# Minibinder variants against an NYN domain-containing protein

The target was an NYN domain-containing protein: MFYKDERLALFIDGSNLYAAAKALGFDIDYKLLRQEFMRRGKLLRAFYYTALLENDEYSPIRPLVDWLHYNGFTMVTKPAKEFTDSQGRRKVKGNMDIELAVDAMELAPRVDHIVLFSGDGDFRPLVESLQRQGVRVSVVSTIRSQPPMIADELRRQADNFIELDELREVIGRPPREPRLEREDAPGSAIQT

Starting binder: MTNEEFERIYKAYKELYKRLLREFAKAYFEDKDSDEADYLANKILEVLDIVQYEGVDKVFDDQ

Modelled complex:
């Protein structure tokens, strides 16, 4: 339940939300996502959390950060680290859970409602702590994927669970006609 | 995956990421093409999320 005059903040666990949408078969348009939640309450802040694999000084991310800012998002990042797991596989690690949780706890006195875009059960203690501060917490994920992306303990803790599949028609990226067939583009004609 | 295969994929990812950022900046600042800028911004976020959730090698699997 949303109240139109409530102070609202969004906390987006980027890779977790991506995985939920991918499991449901759609891509998210973050501009449309923000527009939908602006309609639901007084949206004060939206935070997008992701780790960056690249530490290259020639990676000019600033225009993207500016675009996100003009569209109401604060992008929060840290360097991702490469490691080799116990099975010898190359992996990347850049968990943003702590950064998200600290930011949410700091913002809690200034908002009425937090929307957490993640199904990760590790967030259950955060949700409980926010609720003890008088903040309502909604969780966005999916139970309709196989396996479900939402952890039972997180769903039970939240004040609301919002099924991501029910948002598809509003926040889903519209189909786009191929701009051109290029061999150097993601989605080359061979695989399209 | 061998270390050599990973380094090749990682290099390809860096080139793609830098190219997407440059195309985005062009669409956003030079061309003032909001539809293209919006598309590229969302695409760049998706690429970052693929790397984070699935791994850098998966950036090139979906078309």
């Amino acid at each position: 339940m949303f109240y139109k005059d409530e102070r609202l903040a969004l906390f987006i666990d980027g890779s977790n939300l991506y995985a939920a949408a991918k499991a449901l078969g759609f891509d998210i348009d973050y501009k449309l996502l923000r527009q939908e939640f602006m309609r639901r309450g007084k949206l004060l802040r939206a935070f997008y959390y992701t780790a960056l694999l690249e530490n290259d000084e020639y990676s000019p991310i600033r225009p993207l950060v500016d675009w996100l800012h003009y569209n109401g998002f604060t992008m929060v990042t840290k360097p991702a680290k490469e490691f080799t797991d116990s099975q010898g596989r190359r992996k990347v690690k850049g968990n943003m859970d702590i950064e998200l949780a600290v930011d949410a706890m700091e913002l809690a006195p200034r908002v009425d409602h937090i929307v957490l875009f993640s199904g990760d059960g590790d967030f259950r203690p955060l949700v409980e702590s926010l609720q003890r501060q008088g903040v309502r917490v909604s969780v966005v994920s999916t139970i309709r994927s196989q396996p479900p992306m939402i952890a039972d303990e997180l769903r039970r803790q939240a004040d609301n669970f919002i099924e991501l599949d029910e948002l598809r028609e509003v926040i889903g990226r519209p189909p786009r006609e191929p701009r051109l067939e290029r061999e150097d583009a993601p989605g080359s004609a061979i695989q399209t | 995956m061998t270390n050599e295969e990973f380094e090749r994929i990682y290099k390809a990812y860096k080139e793609l990421y830098k190219r997407l950022l440059r195309e985005f900046a062009k669409a956003y600042f030079e061309d003032k093409d909001s539809d293209e800028a919006d598309y590229l911004a969302n695409k760049i976020l998706e690429v970052l999320d693929i790397v984070q959730y699935e791994g850098v090698d998966k950036v090139f699997d979906d078309q």

Every structure and effect described here came from a model's prediction of the interface, not from measurement.

## The middle of helix 2 and peripheral positions

The first candidate, p.Asn42His, changed a helix 2 residue that touched target Asp29 and Arg173 and hydrogen-bonded to the Tyr30 backbone. Predicted binding improved, and the mutation was kept. Histidine preserved those contacts and also rested against Tyr30, so its ring probably filled the site better.

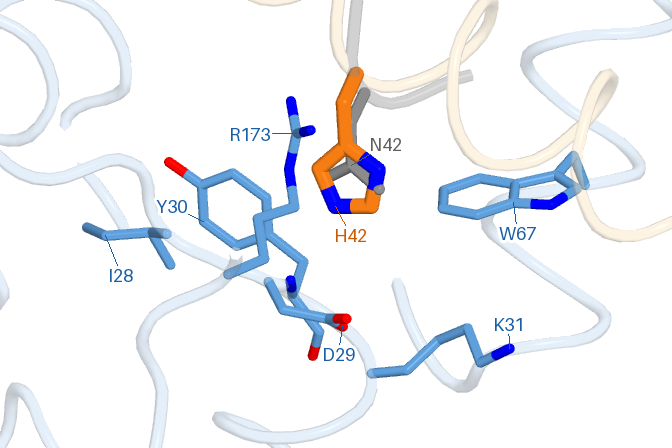
p.Asn42His, old side chain gray and new orange, with target Asp29, Tyr30 and Arg173 in blue. Here and below, any dashes link polar atoms that lie close in one sampled model; some don't hold up in repeat predictions, and the text doesn't count them.

Next, p.Glu46Arg reversed a charge lying against target Tyr18. It outperformed the best design so far in silico and was carried forward. Arginine still touched Tyr18, and may have relieved the starting glutamate's repulsion from target Asp27.

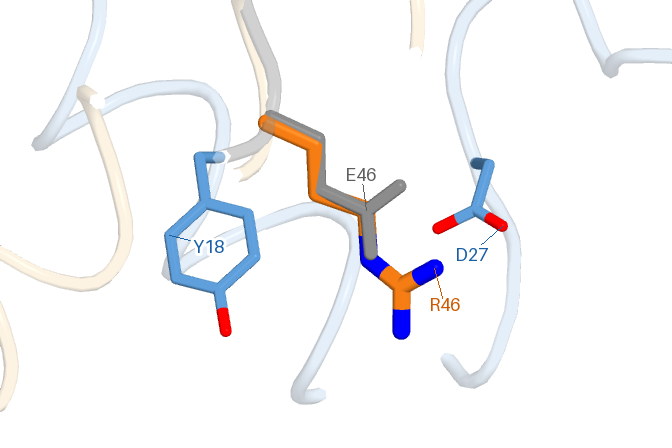
p.Glu46Arg beside target Tyr18 and Asp27.

On helix 1, p.Glu23Asp shortened a residue with no lasting target contact. Predicted binding was essentially unchanged, and Glu23 stayed. Aspartate found no partner either.

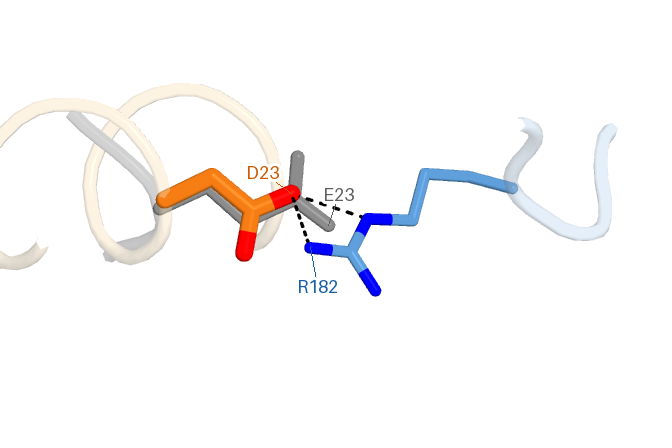
p.Glu23Asp with target Arg182.

The mutation p.Lys43Arg altered a helix 2 residue that had no steady hold on the target. The model saw little difference, so lysine remained. Arginine kept the charge and was equally unengaged.

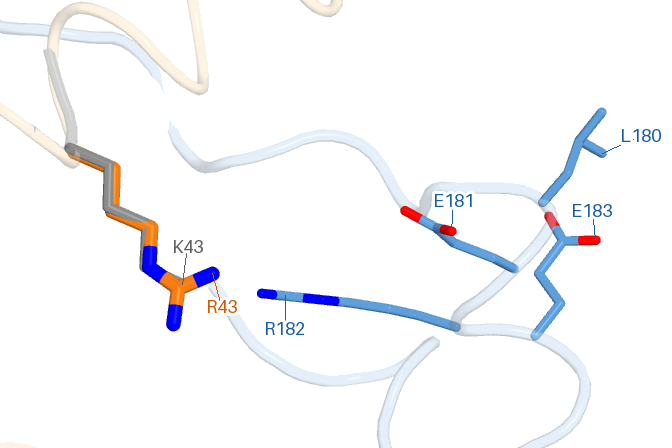
p.Lys43Arg with target Leu180 to Glu183.

## Along the binding face of helix 2

In p.Ala12Tyr/p.Asp49Phe, the alanine had no stable contact, while the aspartate touched target Gly14, Ser15 and Tyr18 and hydrogen-bonded to Tyr48 and the Ser15 backbone. The pair was predicted to weaken binding greatly and was dropped. Tyr12 reached target Pro186, and Phe49 occupied the aspartate's site without its hydrogen bonds. A bulky ring in a polar site was the likelier cause, although neither mutation was tested alone.

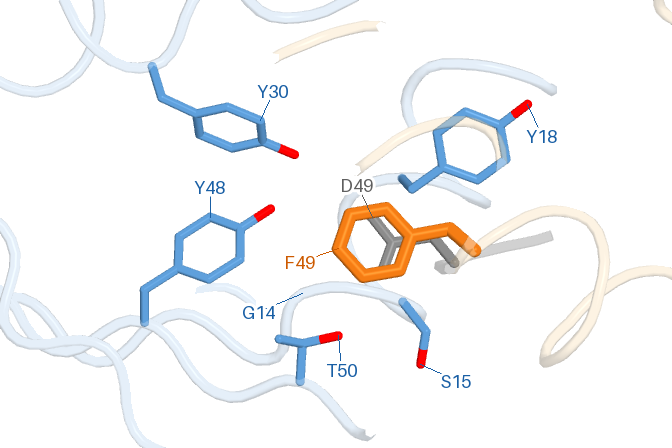
p.Asp49Phe among target Gly14, Ser15, Tyr18 and Tyr48.

The reversion p.His42Asn removed a histidine that touched target Asp29 and now hydrogen-bonded to Arg173 as well as the Tyr30 backbone. It underperformed in silico, so His42 stayed. Asparagine kept the backbone bond but lacked the one to Arg173, a plausible cost.

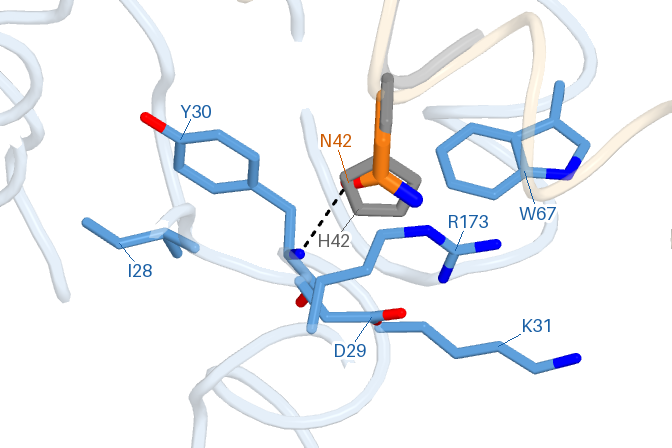
p.His42Asn near target Asp29, Tyr30 and Arg173.

One turn away, p.Asp38Ser replaced a residue that sat near target Asp29, leaned on Trp67 and formed a salt bridge with Arg173. Predicted binding was reduced, and aspartate was retained. Serine only grazed target Lys31, Trp67 and Arg173, suggesting that the salt bridge had outweighed any repulsion from Asp29.

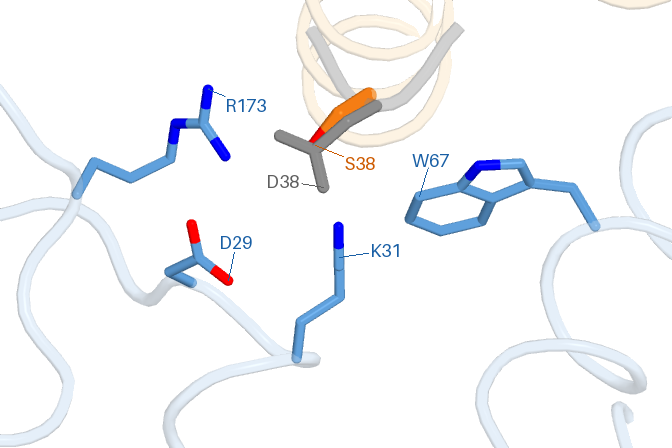
p.Asp38Ser with target Asp29, Lys31, Trp67 and Arg173.

Toward the helix's end, p.Tyr53Ile exchanged a ring that contacted target Ser15, Asn16 and Ala19. By the model, this candidate was more likely to bind, and it became the best design so far. Isoleucine traded Asn16 for target Tyr18, perhaps because a compact hydrophobic group fitted that helical surface better. Elsewhere, binder Tyr28 gained contact with target Asp66, and binder Lys32 and Asp33 with target Tyr70.

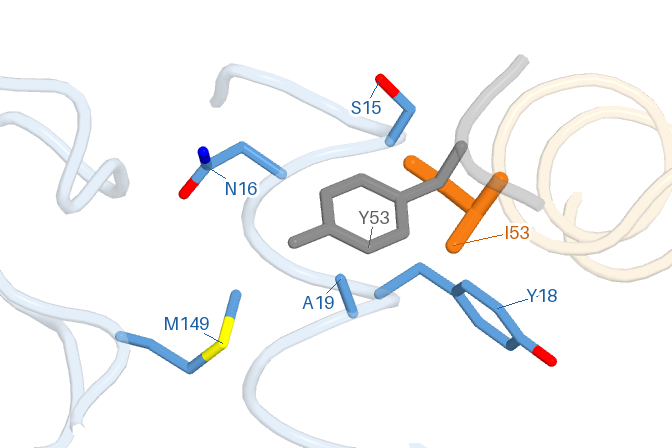
p.Tyr53Ile against target Ser15, Asn16, Tyr18 and Ala19.

## Charged contacts and the connecting loop

The helix 1 pair p.Glu7Asp/p.Tyr13Ala changed a glutamate salt-bridged to target Arg90, close to Glu82, and a tyrosine resting on target Leu53. It was predicted to strengthen binding, and both mutations were kept. Asp7 had the same charged neighbours, while Ala13 made no steady contact. These contacts did not explain the gain, and neither mutation could be credited separately.

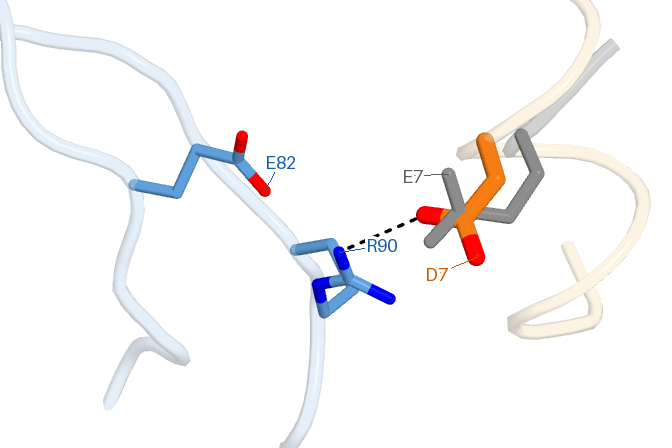
p.Glu7Asp with target Glu82 and Arg90.

With p.Lys18Tyr/p.Arg46Glu, the residues replaced were a lysine salt-bridged to target Glu54 and an arginine lying on target Tyr18 near Arg176. The candidate underperformed in silico and was set aside. The new tyrosine touched target Glu54 and Pro60, while Glu46 paired with target Lys22 but again approached Asp27. The lost lysine bridge, the renewed repulsion or both could have been responsible.

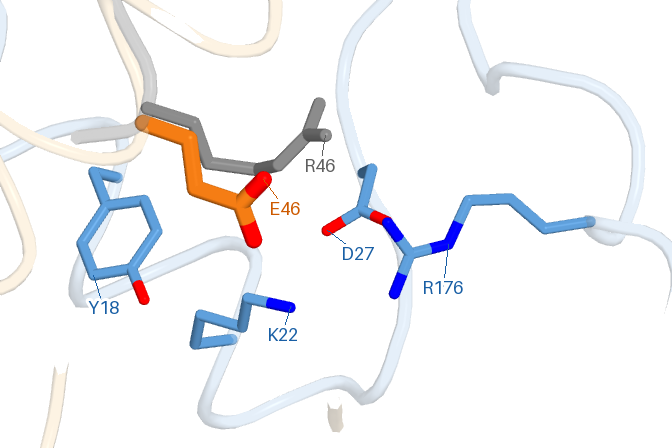
p.Arg46Glu among target Tyr18, Lys22, Asp27 and Arg176.

In the updated background, p.His42Asn again replaced the histidine contacting target Asp29, Tyr30 and Arg173. Predicted binding fell, and histidine stayed. Asparagine held on only to Arg173, supporting the inference that the larger polar ring suited this site.

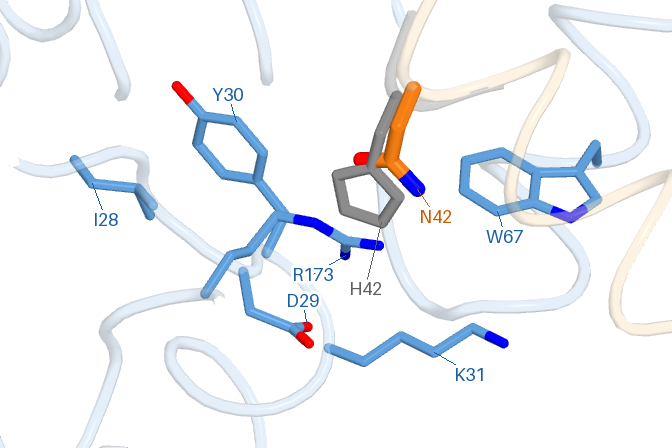
p.His42Asn beside target Asp29, Tyr30 and Arg173.

In the binder's loop, p.Asp33Glu lengthened a side chain that touched and hydrogen-bonded to target Tyr70. It performed about equally in silico and was not adopted. Glutamate made the same contacts, so either length seemed acceptable.

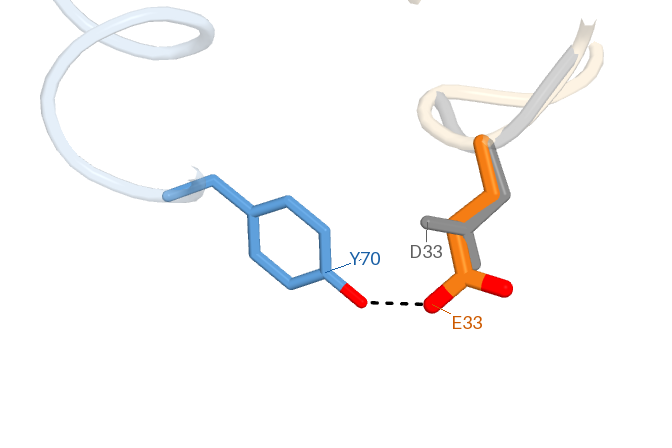
p.Asp33Glu next to target Tyr70.

## The hydrophobic centre and its flanks

The helix 2 mutation p.Leu45Ile reshaped a residue nestled against target Tyr30 and Tyr48. Predicted binding stayed about level, and leucine remained. Isoleucine kept only the Tyr30 contact, suggesting some tolerance for hydrophobic shape here.

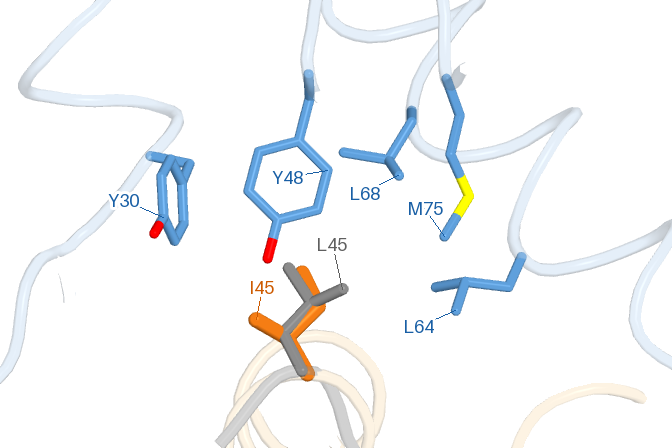
p.Leu45Ile among target Tyr30, Tyr48, Leu64 and Leu68.

On helix 1, p.Tyr10Ser/p.Phe24Tyr altered a tyrosine lying on target Glu82 and Val92 and a phenylalanine covering target Pro63, Leu64 and Trp67. The model made this candidate far less likely to bind, and it was discarded. Ser10 hydrogen-bonded to Glu82 but lost the ring's packing, while Tyr24 kept its neighbours and added a bond to the Pro63 backbone. Either the missing ring or the cost of burying a hydroxyl in a hydrophobic patch might have been to blame.

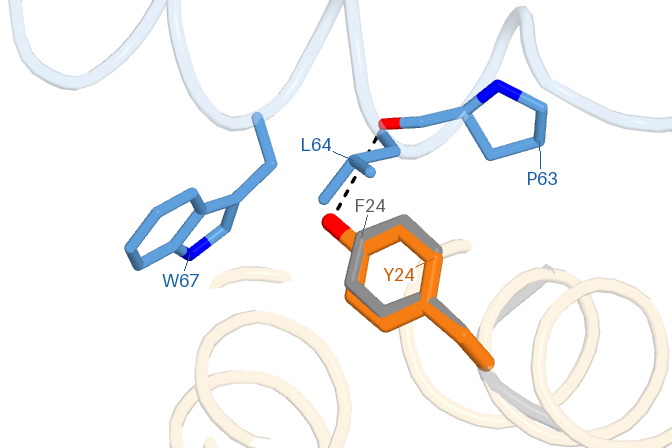
p.Phe24Tyr against target Pro63, Leu64 and Trp67.

Another helix 1 ring, which rested on target Leu53, was replaced in p.Tyr17Ile. This was predicted to weaken binding and was not kept. Isoleucine still touched Leu53, but binder Tyr28 lost target Pro63 and Asp66, and binder Lys32 lost target Tyr70. The smaller, branched side chain may have shifted how the helix sat.

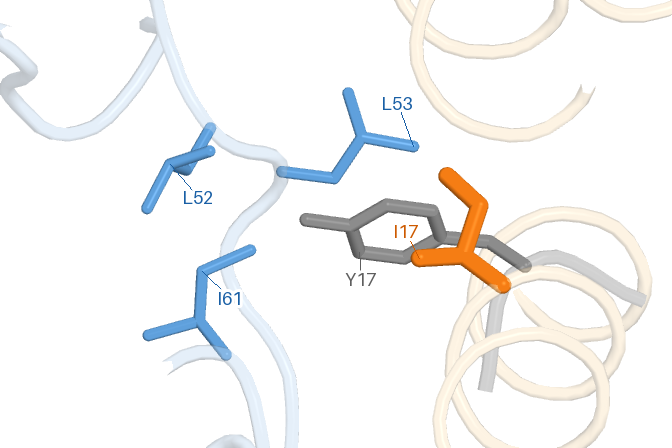
p.Tyr17Ile near target Leu52, Leu53 and Ile61.

The candidate p.Lys43Ser removed a helix 2 charge that had no regular target partner. It underperformed in silico, leaving lysine in place. Serine had no partner either, yet the same Tyr28 and Lys32 contacts disappeared. Since arginine had been tolerated, an indirect effect of lost charge or of serine's lower helix propensity was plausible.

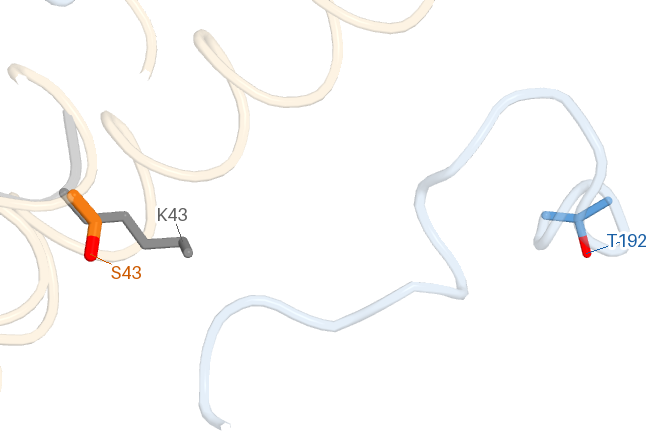
p.Lys43Ser with target Thr192.

In helix 1, p.Leu20Ser changed a leucine without persistent target contacts. Predicted binding barely moved, and the mutation was left out. Serine was similarly unengaged, so this position probably contributed little to the interface.

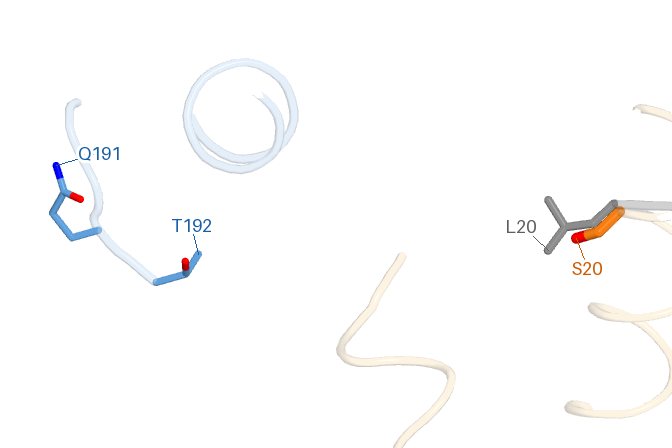
p.Leu20Ser with target Gln191 and Thr192.

The pair p.Tyr10Lys/p.Gln52Asn replaced the ring on target Glu82 and Val92 and a helix 2 glutamine that touched target Lys93 and hydrogen-bonded to the Gly94 backbone. Predicted binding was reduced, and neither was kept. Lys10 retained Val92 and formed a salt bridge with Glu82, but sat near the positive target Arg90. Asn52 bonded to the target backbone at Ala51 and Gly94 but lost Lys93. The Tyr28 and Lys32 contacts also vanished again. Repulsion or poorer packing may have outweighed the new bonds, though the two mutations could not be separated.

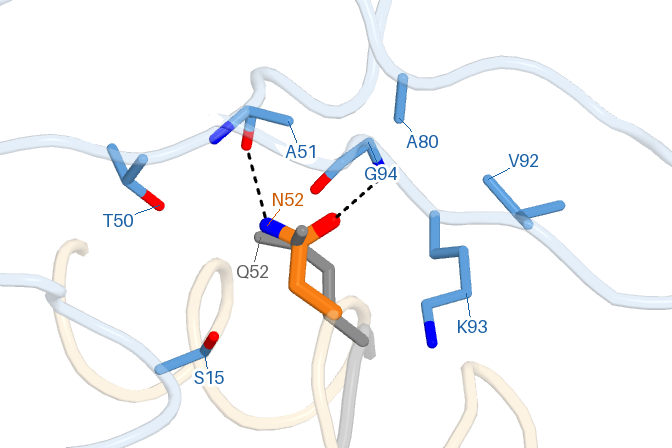
p.Gln52Asn among target Ala51, Lys93 and Gly94.

## The whole interface

The best design overall, p.Glu7Asp/p.Tyr13Ala/p.Asn42His/p.Glu46Arg/p.Tyr53Ile, far outperformed the start in silico: MTNEEFDRIYKAAKELYKRLLREFAKAYFEDKDSDEADYLAHKILRVLDIVQIEGVDKVFDDQ

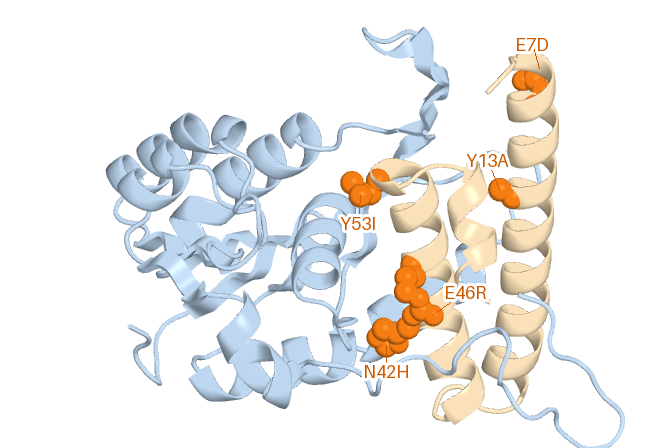
The final complex, with the target pale blue, the binder pale orange and side chains that differ from the start as orange spheres.

On binder helix 2, the predictions favored an acid at 38 to pair with target Arg173, histidine at 42 against target Tyr30 and Arg173, and arginine rather than glutamate at 46, near target Asp27. Position 45 accepted leucine or isoleucine, and 53 did better with isoleucine than tyrosine. Hydrogen-bonding Asp49 and Gln52 also appeared worth keeping, on the evidence of paired mutations.

On helix 1, the favored design placed aromatic rings at 10, 17 and 24 against target Val92, Leu53 and the Pro63–Trp67 patch, respectively, although only 17 was tested alone. Contacts from binder Tyr28 and Lys32 were lost in several candidates predicted to bind less well, while positions 20, 23 and 33 tolerated the changes tried. The predictions argued against serine at 38 or 43, asparagine at 42 and isoleucine at 17 and, less certainly, against a bulky ring at 49, an added hydroxyl at 24 or removal of the ring at 10.